Designing a minibinder against a GGDEF domain-containing protein

The target is a GGDEF domain-containing protein from Bacillota, with this sequence: MEYLIDLDGLTRIPNRRKLESYYLNHPDTSFALLMVDIDYFKNYNDTYGHLQGDQCLIQVAQCLSHYPFEGLTTRYGGEEFITIIKLNGLTDILTLVEDIRESIEAMQIRHEASAFGVVTVSIGYVIRSVNETDRKSDVTSPDSLESFILKADQALYQAKENGRNQIKLYQE

The starting design is a 64-residue minibinder: VSEAFEEFTLLFLEFQKTFDEKSRRFIEFYYELYLQNPFTGNSEESLEKFVEFFRRKFERRFRR

The two are predicted to dock like this:
């Protein structure tokens, strides 16, 4: 039985509470954290109404949640999703994040008020690498979930500034 | 029915036999999305883009 308090009421994917517990339960995991935002979503709702907007949210959530990676997708805000992708030595993260963006566009959901004609997302992401050096010192990790979210959000802002419908990796 | 839709259906059936459960569930999601969502573009061009994305994606994964 899924815990109802860990699910978003509309999209039925995990919510922010589940994201927090997932992060705490995987302290030694290398991952990419993606902040995903639906492009021109306010315009979508203005054009088609709230019921269609809710259907769009559900479809985007389901696409992200079913995409084949190890990790978790959550609804973080109104039109924002956070995806954690567990990394291993074989993961081509740039290609994977781009494939995720393309999978949303490939749904071909009509969006007359978007410059792209269909529903798209912009993605900012940040990579957390865990190595043996960090584990050998008595170092309290300075990086909280919130710090990774802020970094991914900054990269997302750059994706939007550069024209939307694209991905950006956070760079110091 | 369109050639693109027939091709997608054949790819769906082929991948059900050979791919891991997570990839199969993703393909199933897209197949159901296309069949049930009135807001998905059904034009021949949209279906061709849909099929080409899946062929590209799954041919890479299929070979790996």
């Amino acid at each position: 039985m899924e815990y109802l308090i860990d699910l978003d009421g509309l999209t039925r994917i995990p919510n922010r509470r589940k994201l927090e517990s997932y992060y705490l339960n995987h302290p030694d995991t290398s991952f990419a954290l993606l902040m995903v935002d639906i492009d021109y979503f306010k315009n979508y709702n203005d054009t088609y109404g709230h019921l269609q907007g809710d259907q769009c949210l559900i479809q985007v959530a389901q696409c992200l949640s079913h995409y084949p990676f190890e990790g978790l997708t959550t609804r973080y805000g109104g039109e924002e999703f956070i995806t954690i992708i567990k990394l291993n030595g074989l993961t081509d993260i740039l290609t994977l994040v781009e494939d995720i963006r393309e999978s949303i566009e490939a749904m071909q959901i009509r969006h007359e008020a978007s410059a792209f004609g269909v529903v798209t997302v912009s993605i900012g992401y940040v990579i957390r690498s865990v190595n043996e050096t960090d584990r050998k010192s008595d170092v309290t990790s300075p990086d909280s979930l919130e710090s990774f979210i802020l970094k991914a959000d900054q990269a997302l802002y750059q994706a939007k500034e550069n024209g939307r419908n694209q991905i950006k990796l956070y760079q110091e | 029915v369109s050639e693109a839709f027939e091709e997608f259906t054949l790819l769906f059936l082929e991948f059900q036999k050979t791919f891991d459960e997570k990839s199969r569930r993703f393909i199933e999601f897209y197949y159901e999305l296309y069949l049930q969502n009135p807001f998905t573009g059904n034009s021949e061009e949209s279906l061709e883009k849909f099929v080409e994305f899946f062929r590209r994606k799954f041919e890479r994964r299929f070979r790996r």

All structures and binding outcomes described here are computed predictions, not measurements.

The first design changes the binder's lysine 22 to tyrosine and phenylalanine 53 to methionine. Lys22 rests on the target's Pro68 and hydrogen-bonds to the Phe69 backbone, while Phe53 lies against target Glu102, Ser103 and Ala106. The pair is predicted to impair binding. No reliable bound arrangement emerges, so there are no new contacts to inspect. Losing either the lysine's hydrogen bond or the flat ring could be responsible, and the starting design remains the baseline.

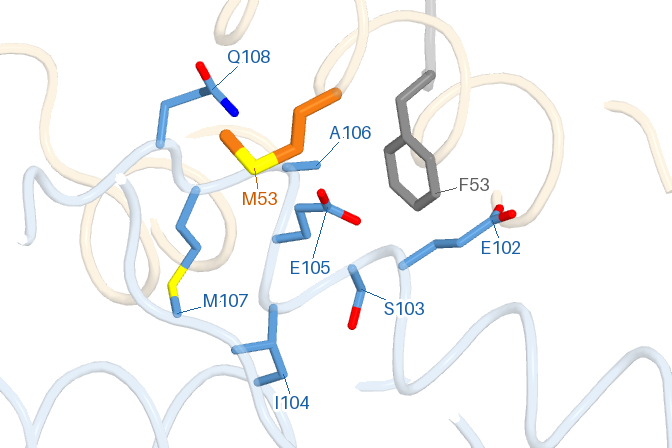
Phenylalanine 53 to methionine, overlaid on the earlier pose near target Glu102, Ser103 and Ala106, with the old side chain gray, the new one orange and target residues blue. In every panel, a dashed line is a polar contact in that particular model; only those that persist from model to model count as bonds in the text.

Next come serine 23 to aspartate and phenylalanine 50 to leucine, at positions that only graze the target's Pro68 and Ala106, respectively. Predicted binding is improved, making this the baseline. The new side chains are just as peripheral, but binder Tyr34 gains a hydrogen bond to the target's Ala106 backbone, and binder Tyr30 loses contact with target Cys63. The benefit may be indirect, with the helices settling a little differently.

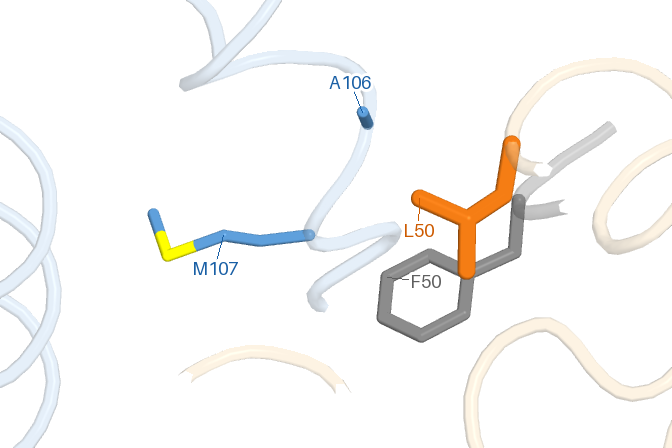
Phenylalanine 50 to leucine, beside target Ala106 and Met107.

Another design combines tyrosine 30 to leucine, glycine 41 to leucine and serine 46 to glutamine. Tyr30 covers the target's Ser103, Ala106 and Met107 and hydrogen-bonds to the Ser103 backbone. Gly41 brushes target Gln108, which Ser46 touches and hydrogen-bonds to. These substitutions are predicted to diminish binding and are dropped. The binder's placement becomes uncertain, perhaps because branched leucine fits poorly at position 30 or because larger side chains crowd Gln108.

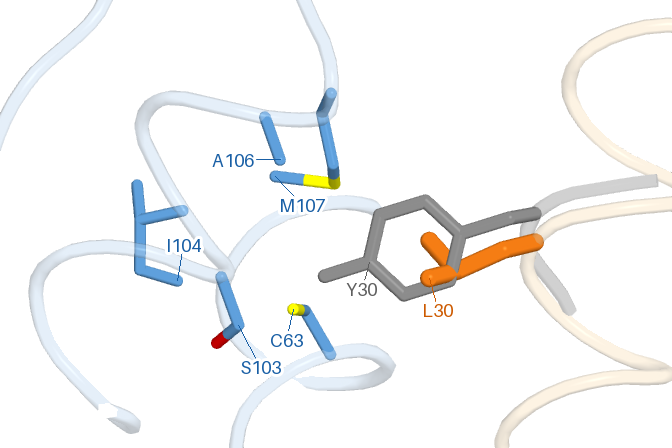
Tyrosine 30 to leucine, near target Cys63, Ser103, Ala106 and Met107.

Tyrosine 30 to methionine is then tried with phenylalanine 39 to aspartate, lysine 49 to isoleucine and phenylalanine 62 to arginine. Tyr30 has the contacts just described, Phe39 skims target Arg110, and the other two have no steady partner. The set is predicted to boost binding and is carried forward. Met30 keeps the target's Ala106 and Met107, Asp39 meets Arg110 and Ile49 reaches Gln108, while Arg62 makes no lasting contact. Binder Phe26 adds target Cys63 and Ser103, and binder Phe29 trades Met107 for His66, although Lys22 loses its contacts. Flexible methionine may leave the neighboring rings room to settle. Its own contribution is not isolated, but the tyrosine's hydrogen bond appears dispensable.

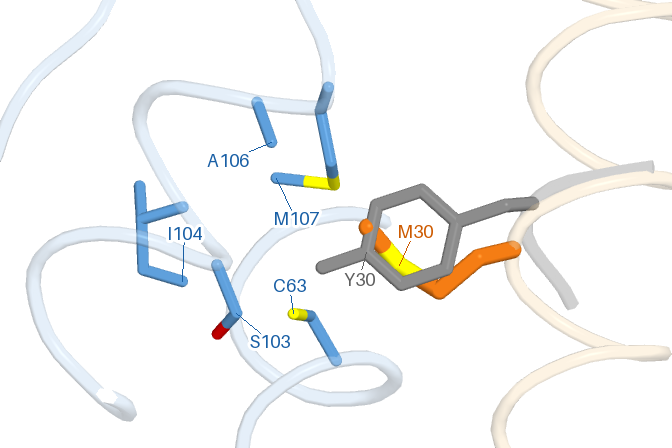
Tyrosine 30 to methionine, near target Ser103, Ala106 and Met107.

The following design pairs phenylalanine 26 to tyrosine with arginine 60 to glutamate. Phe26 nestles among the target's Cys63, His66, Tyr67, Pro68 and Ser103, and Arg60 touches target Thr95 and forms a salt bridge with Asp99. Predicted binding is sharply reduced, so the baseline stands. The complex cannot be placed with confidence. An added hydroxyl may not fit the ring's enclosed site, and glutamate would set one negative charge against another.

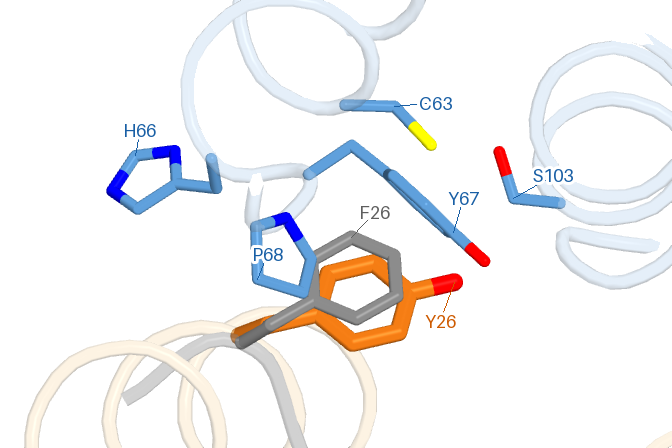
Phenylalanine 26 to tyrosine, among target Cys63, His66, Tyr67, Pro68 and Ser103.

Phenylalanine 26 to histidine comes with leucine 33 to methionine and arginine 56 to glutamate. Alongside Phe26, Leu33 leans on the target's Gln59 and Met107, and Arg56 pairs with target Glu102. This combination is predicted to impair binding severely and is set aside. His26 retains the target's His66, Tyr67 and Pro68 but loses Cys63 and Ser103, Met33 keeps only Gln59, and Glu56 has no stable partner. Reduced nonpolar packing and a missing salt bridge probably outweigh the hydrogen bonds that binder Ser46 gains with Gln108.

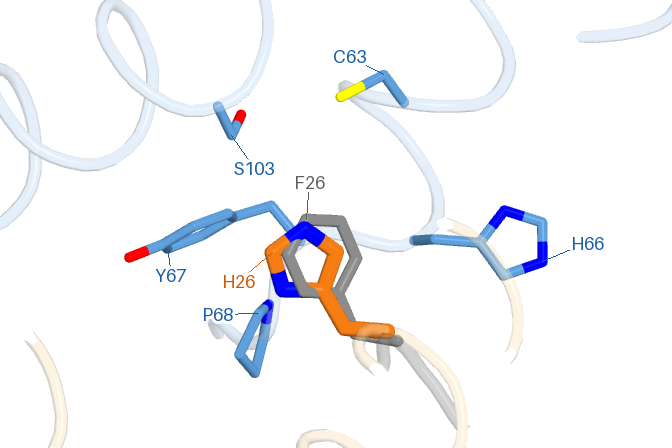
Phenylalanine 26 to histidine, among target Cys63, His66, Tyr67, Pro68 and Ser103.

Next are glycine 41 to serine, lysine 57 to methionine and arginine 60 to lysine. In the baseline, Gly41 has no steady contact, Lys57 hydrogen-bonds to target Tyr67, and Arg60 engages target Thr95 and Asp99. Together they are predicted to improve binding, and they enter the baseline. Met57 lies against the target's Tyr67 and Pro68, Lys60 preserves both of arginine's contacts, and Ser41 stays free. Binder Lys22 also gains a salt bridge with target Glu70, and Ser46 hydrogen-bonds to Gln108. Methionine plausibly suits the two nonpolar rings, while lysine maintains the charge that Asp99 attracts.

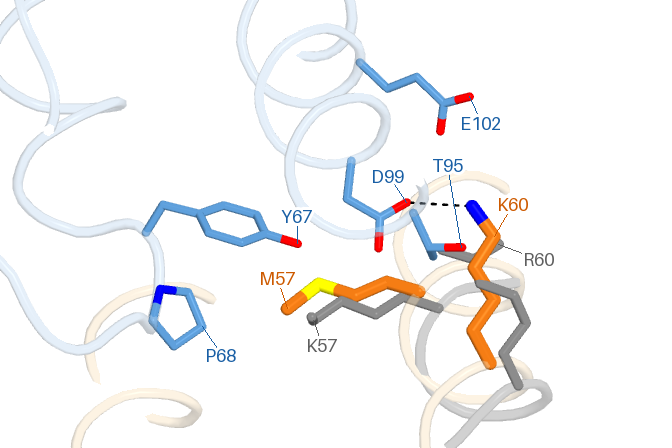
Arginine 60 to lysine and lysine 57 to methionine, near target Tyr67, Pro68, Thr95 and Asp99.

The next design takes lysine 22, arginine 56 and lysine 60 each to glutamate, and aspartate 39 to methionine. The three basic residues form salt bridges with the target's Glu70, Glu102 and Asp99, respectively, and Asp39 touches target Arg110. Predicted binding is reduced, and none of the substitutions is kept. Met39 spreads across the target's Tyr44, Tyr48, Gln52 and Arg110, with a backbone hydrogen bond to the last. However, Glu22 merely brushes Pro68, and Glu56 and Glu60 sit close to the acids their predecessors paired with. Lost attraction and new repulsion likely cancel any benefit from the extra packing.

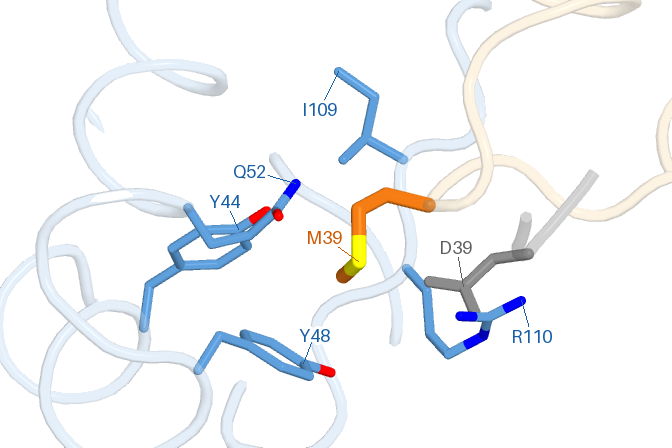
Aspartate 39 to methionine, with the old binder overlaid on the new pose, near target Tyr44, Tyr48, Gln52 and Arg110.

Glutamine 16 to arginine, leucine 33 to tyrosine and leucine 47 to valine follow. Only Leu33 has steady contacts, with the target's Gln59 and Met107. The design is predicted to boost binding and becomes the baseline. Tyr33 keeps both partners, while Arg16 and Val47 remain unengaged. Binder Phe29 and Tyr34 now press on target Met107 too, and Tyr34 regains its hydrogen bond to the Ala106 backbone. Aromatic rings pack well around methionine, which may explain the gain, though the other two substitutions could act through the binder's fold.

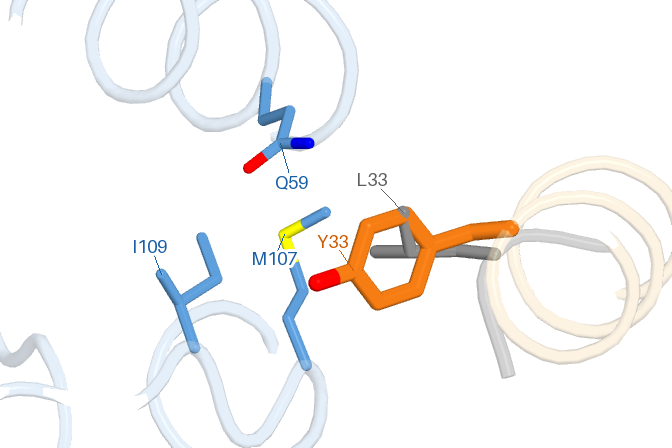
Leucine 33 to tyrosine, beside target Gln59, Met107 and Ile109.

Serine 2 to glutamate, phenylalanine 8 to leucine and leucine 10 to glutamate alter the binder's N-terminal end and first helix, where none of the three has a steady target contact. Predicted binding is essentially unchanged, and the baseline is retained. The replacements are equally uninvolved. Binder Tyr33 picks up a hydrogen bond to the target's Met107 backbone and Ile49 contacts Ala106, to no evident advantage.

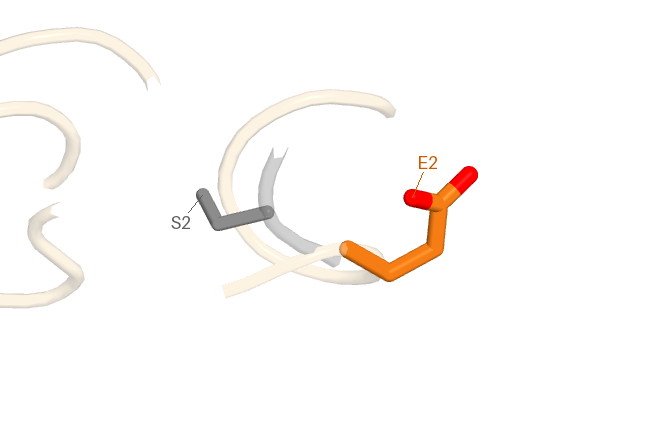
Serine 2 to glutamate, with no target residue near enough to draw.

Another design makes lysine 22 to leucine, tyrosine 33 to tryptophan and serine 46 to asparagine. Lys22 now only skirts the target's His66, Pro68, Phe69 and Glu70, Tyr33 sits on Gln59 and Met107, and Ser46 hydrogen-bonds to Gln108. The substitutions are predicted to diminish binding and are discarded. Leu22 rests on Pro68, and Trp33 adds target Ile109 and a hydrogen bond to the Met107 backbone, while Asn46 touches Gln108 without bonding to it. That lost bond or the removed positive charge may matter, but the contacts offer no clear explanation.

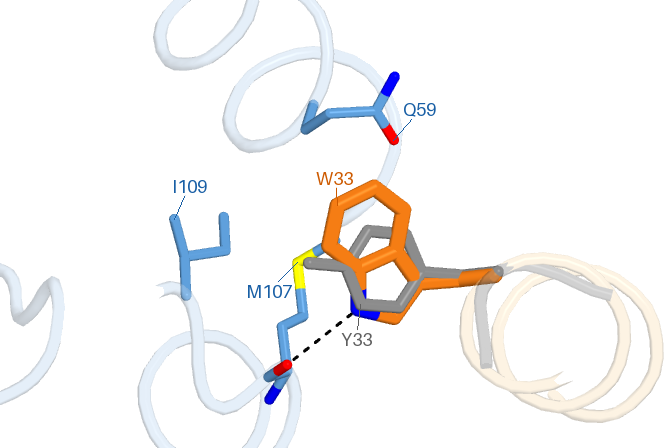
Tyrosine 33 to tryptophan, beside target Gln59, Met107 and Ile109.

Phenylalanine 26 to tyrosine returns, now with phenylalanine 29 to methionine and methionine 30 to lysine. Phe26 contacts the target's His66, Tyr67, Pro68 and Ser103; Phe29 covers Gln62, Cys63, His66 and Met107; and Met30 lies on Ala106 and Met107. Predicted binding is greatly reduced, leaving the baseline in place. No dependable pose is found. The design adds a hydroxyl, removes a ring and introduces a charge within one largely nonpolar patch, and any of these could disrupt it.

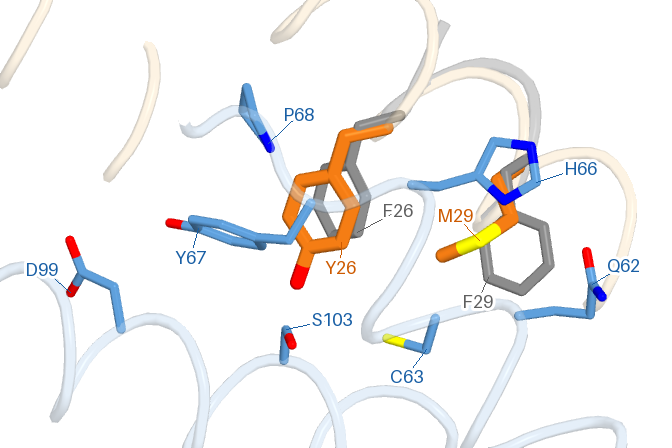
Phenylalanine 26 to tyrosine and phenylalanine 29 to methionine, overlaid on the earlier pose near target Gln62, Cys63, His66, Tyr67 and Pro68.

Next, tyrosine 33 to phenylalanine joins tyrosine 34 to tryptophan and leucine 50 to tyrosine. Both original tyrosines touch target Met107, with Tyr33 also on Gln59 and Tyr34 hydrogen-bonded to the Ala106 backbone, while Leu50 just reaches Ala106. This design is predicted to impair binding strongly and is not adopted. Phe33 keeps its partners and adds target Ile109. Tyr50 packs against Ala106 and Met107 and bonds to the latter's backbone, but Trp34 disengages and binder Ser46 loses Gln108. Larger rings at 34 and 50 may compete for limited space, consistent with the earlier gain when position 50 became smaller.

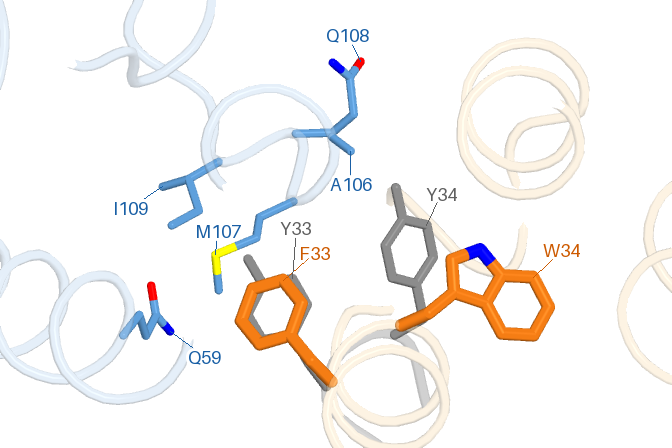
Tyrosine 33 to phenylalanine and tyrosine 34 to tryptophan, near target Gln59, Ala106, Met107 and Gln108.

Lysine 22 to glutamate is combined with asparagine 37 to arginine and phenylalanine 53 to tyrosine. Lys22 lightly touches the target loop around Pro68 and Glu70, Asn37 grazes target Gln59, and Phe53 covers Glu102, Ser103 and Ala106. Predicted binding is much reduced, and the baseline holds. With no convincing pose, the cause is open: Glu22 could repel Glu70, or the hydroxyl of Tyr53 could crowd the target helix.

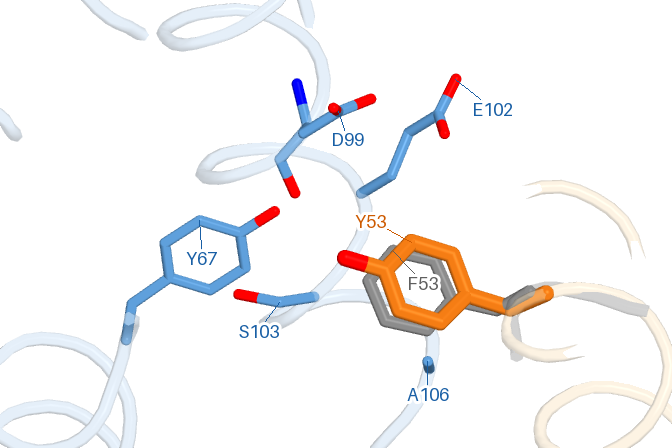
Phenylalanine 53 to tyrosine, overlaid on the earlier pose near target Asp99, Glu102, Ser103 and Ala106.

Lysine 22 to glutamate is also tried with arginine 61 to serine. Both original residues make only glancing contacts, Lys22 with the same target loop and Arg61 with its Pro68. The pair is predicted to diminish binding markedly and is left behind. The binder has no well-defined position, which such light contacts hardly explain. Charge may, since two positive groups disappear and a negative one arrives near the target's Glu70.

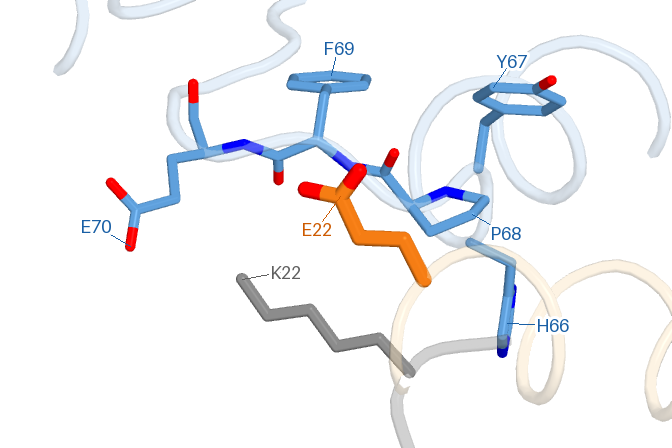
Lysine 22 to glutamate, overlaid on the earlier pose near target His66, Pro68, Phe69 and Glu70.

The following design has lysine 22 to valine, phenylalanine 26 to glutamine and isoleucine 49 to leucine. Lys22 borders the target loop, Phe26 packs against His66, Tyr67, Pro68 and Ser103, and Ile49 brushes target Ala106 and Gln108. Predicted binding is heavily reduced, so the baseline continues. No trustworthy complex forms. Polar glutamine would poorly replace the ring's broad nonpolar surface, and valine both removes a charge and is ill suited to a helix.

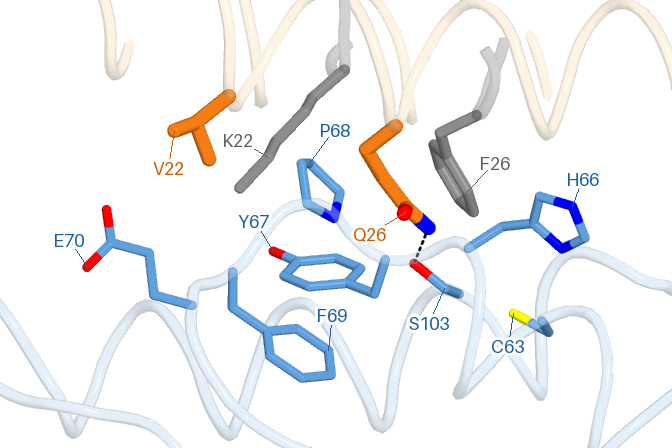
Phenylalanine 26 to glutamine and lysine 22 to valine, near target His66, Tyr67, Pro68, Glu70 and Ser103.

Phenylalanine 29 to histidine accompanies isoleucine 49 to valine and lysine 60 to asparagine. Phe29 spans the target's Gln62, Cys63, His66 and Met107, Ile49 sits lightly by Ala106 and Gln108, and Lys60 pairs with Asp99. These substitutions are predicted to impair binding greatly and are not retained. The pose is unresolved. Histidine is probably too polar for the two sulfur-containing side chains, and neutral asparagine cannot form the salt bridge.

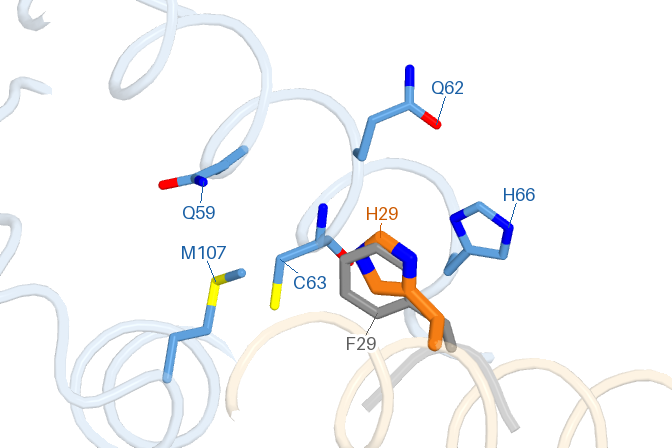
Phenylalanine 29 to histidine, overlaid on the earlier pose near target Gln62, Cys63, His66 and Met107.

Methionine 30 to glutamine is next, with tyrosine 33, serine 46 and leucine 50 each changed to asparagine. Met30 and Tyr33 share target Met107 and also touch Ala106 and Gln59, respectively; Ser46 bonds to Gln108, and Leu50 skims Ala106. Predicted binding is drastically reduced, and the baseline stays. The model finds no settled arrangement, plausibly because amides prefer water to the nonpolar surface of Ala106 and Met107.

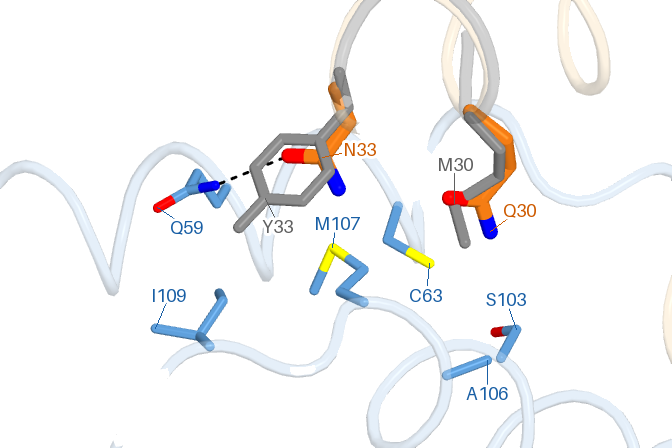
Methionine 30 to glutamine and tyrosine 33 to asparagine, near target Gln59, Ala106 and Met107.

Another design combines tyrosine 33 to isoleucine, serine 46 to tyrosine, phenylalanine 53 to glutamine and lysine 60 to tryptophan. On the target, Tyr33 contacts Gln59 and Met107, Ser46 bonds to Gln108, Phe53 covers Glu102, Ser103 and Ala106, and Lys60 pairs with Asp99. The set is predicted to diminish binding substantially and is dropped. Its placement is unreliable. Two packing rings vanish and two polar partners give way to bulky residues, so the cost cannot be assigned to one position.

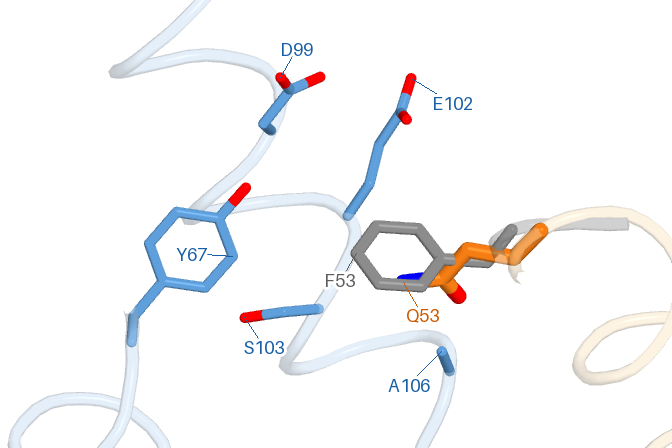
Phenylalanine 53 to glutamine, overlaid on the earlier pose near target Glu102, Ser103 and Ala106.

The best design is therefore the baseline established when Tyr33 was introduced. Relative to the start, it carries Arg16, Asp23, Met30, Tyr33, Asp39, Ser41, Val47, Ile49, Leu50, Met57, Lys60 and Arg62. Its predicted binding is greatly improved, and its interface is modelled with confidence.

Its sequence is: VSEAFEEFTLLFLEFRKTFDEKDRRFIEFMYEYYLQNPDTSNSEESVEILVEFFRRMFEKRRRR

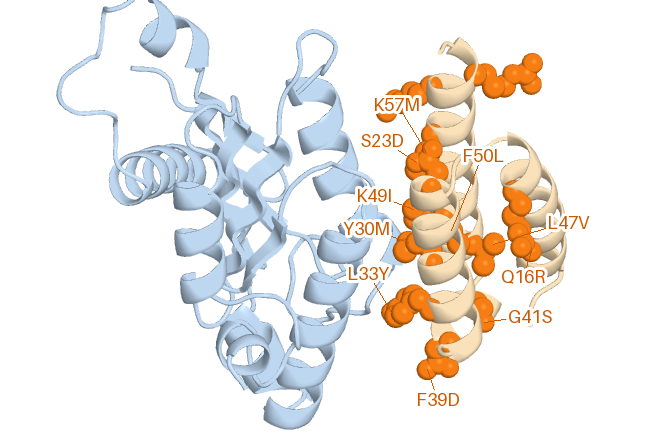
The whole final complex, with the target pale blue, the binder pale orange and side chains that differ from the start as orange spheres.

Against this target, the predictions favor a nonpolar center supplied by the binder's second and fourth helices. Phenylalanines at binder positions 26, 29 and 53 cover the target's His66 to Pro68 stretch, the surface between Cys63 and Met107, and the helix face from Glu102 to Ala106, respectively. Every design replacing one fares worse, though always with other substitutions present. Binder Met30, Tyr33 and Tyr34 gather around target Met107, with Tyr34 also bonding to the Ala106 backbone, while binder Met57 and Asp23 meet target Pro68.

At the rim, the predictions favor arginine at binder position 56 opposite target Glu102, lysine or arginine at 60 opposite Asp99, lysine at 22 near Glu70, and a small hydrogen-bonding serine at 46 beside Gln108. They disfavor acidic residues facing those target acids, polar replacements in the center, and larger rings at 34 and 50 together. The tested positions at the binder's N-terminal end appear tolerant, and extra contacts at the edge bring no predicted advantage when established packing, hydrogen bonds or charge pairs are lost along the way.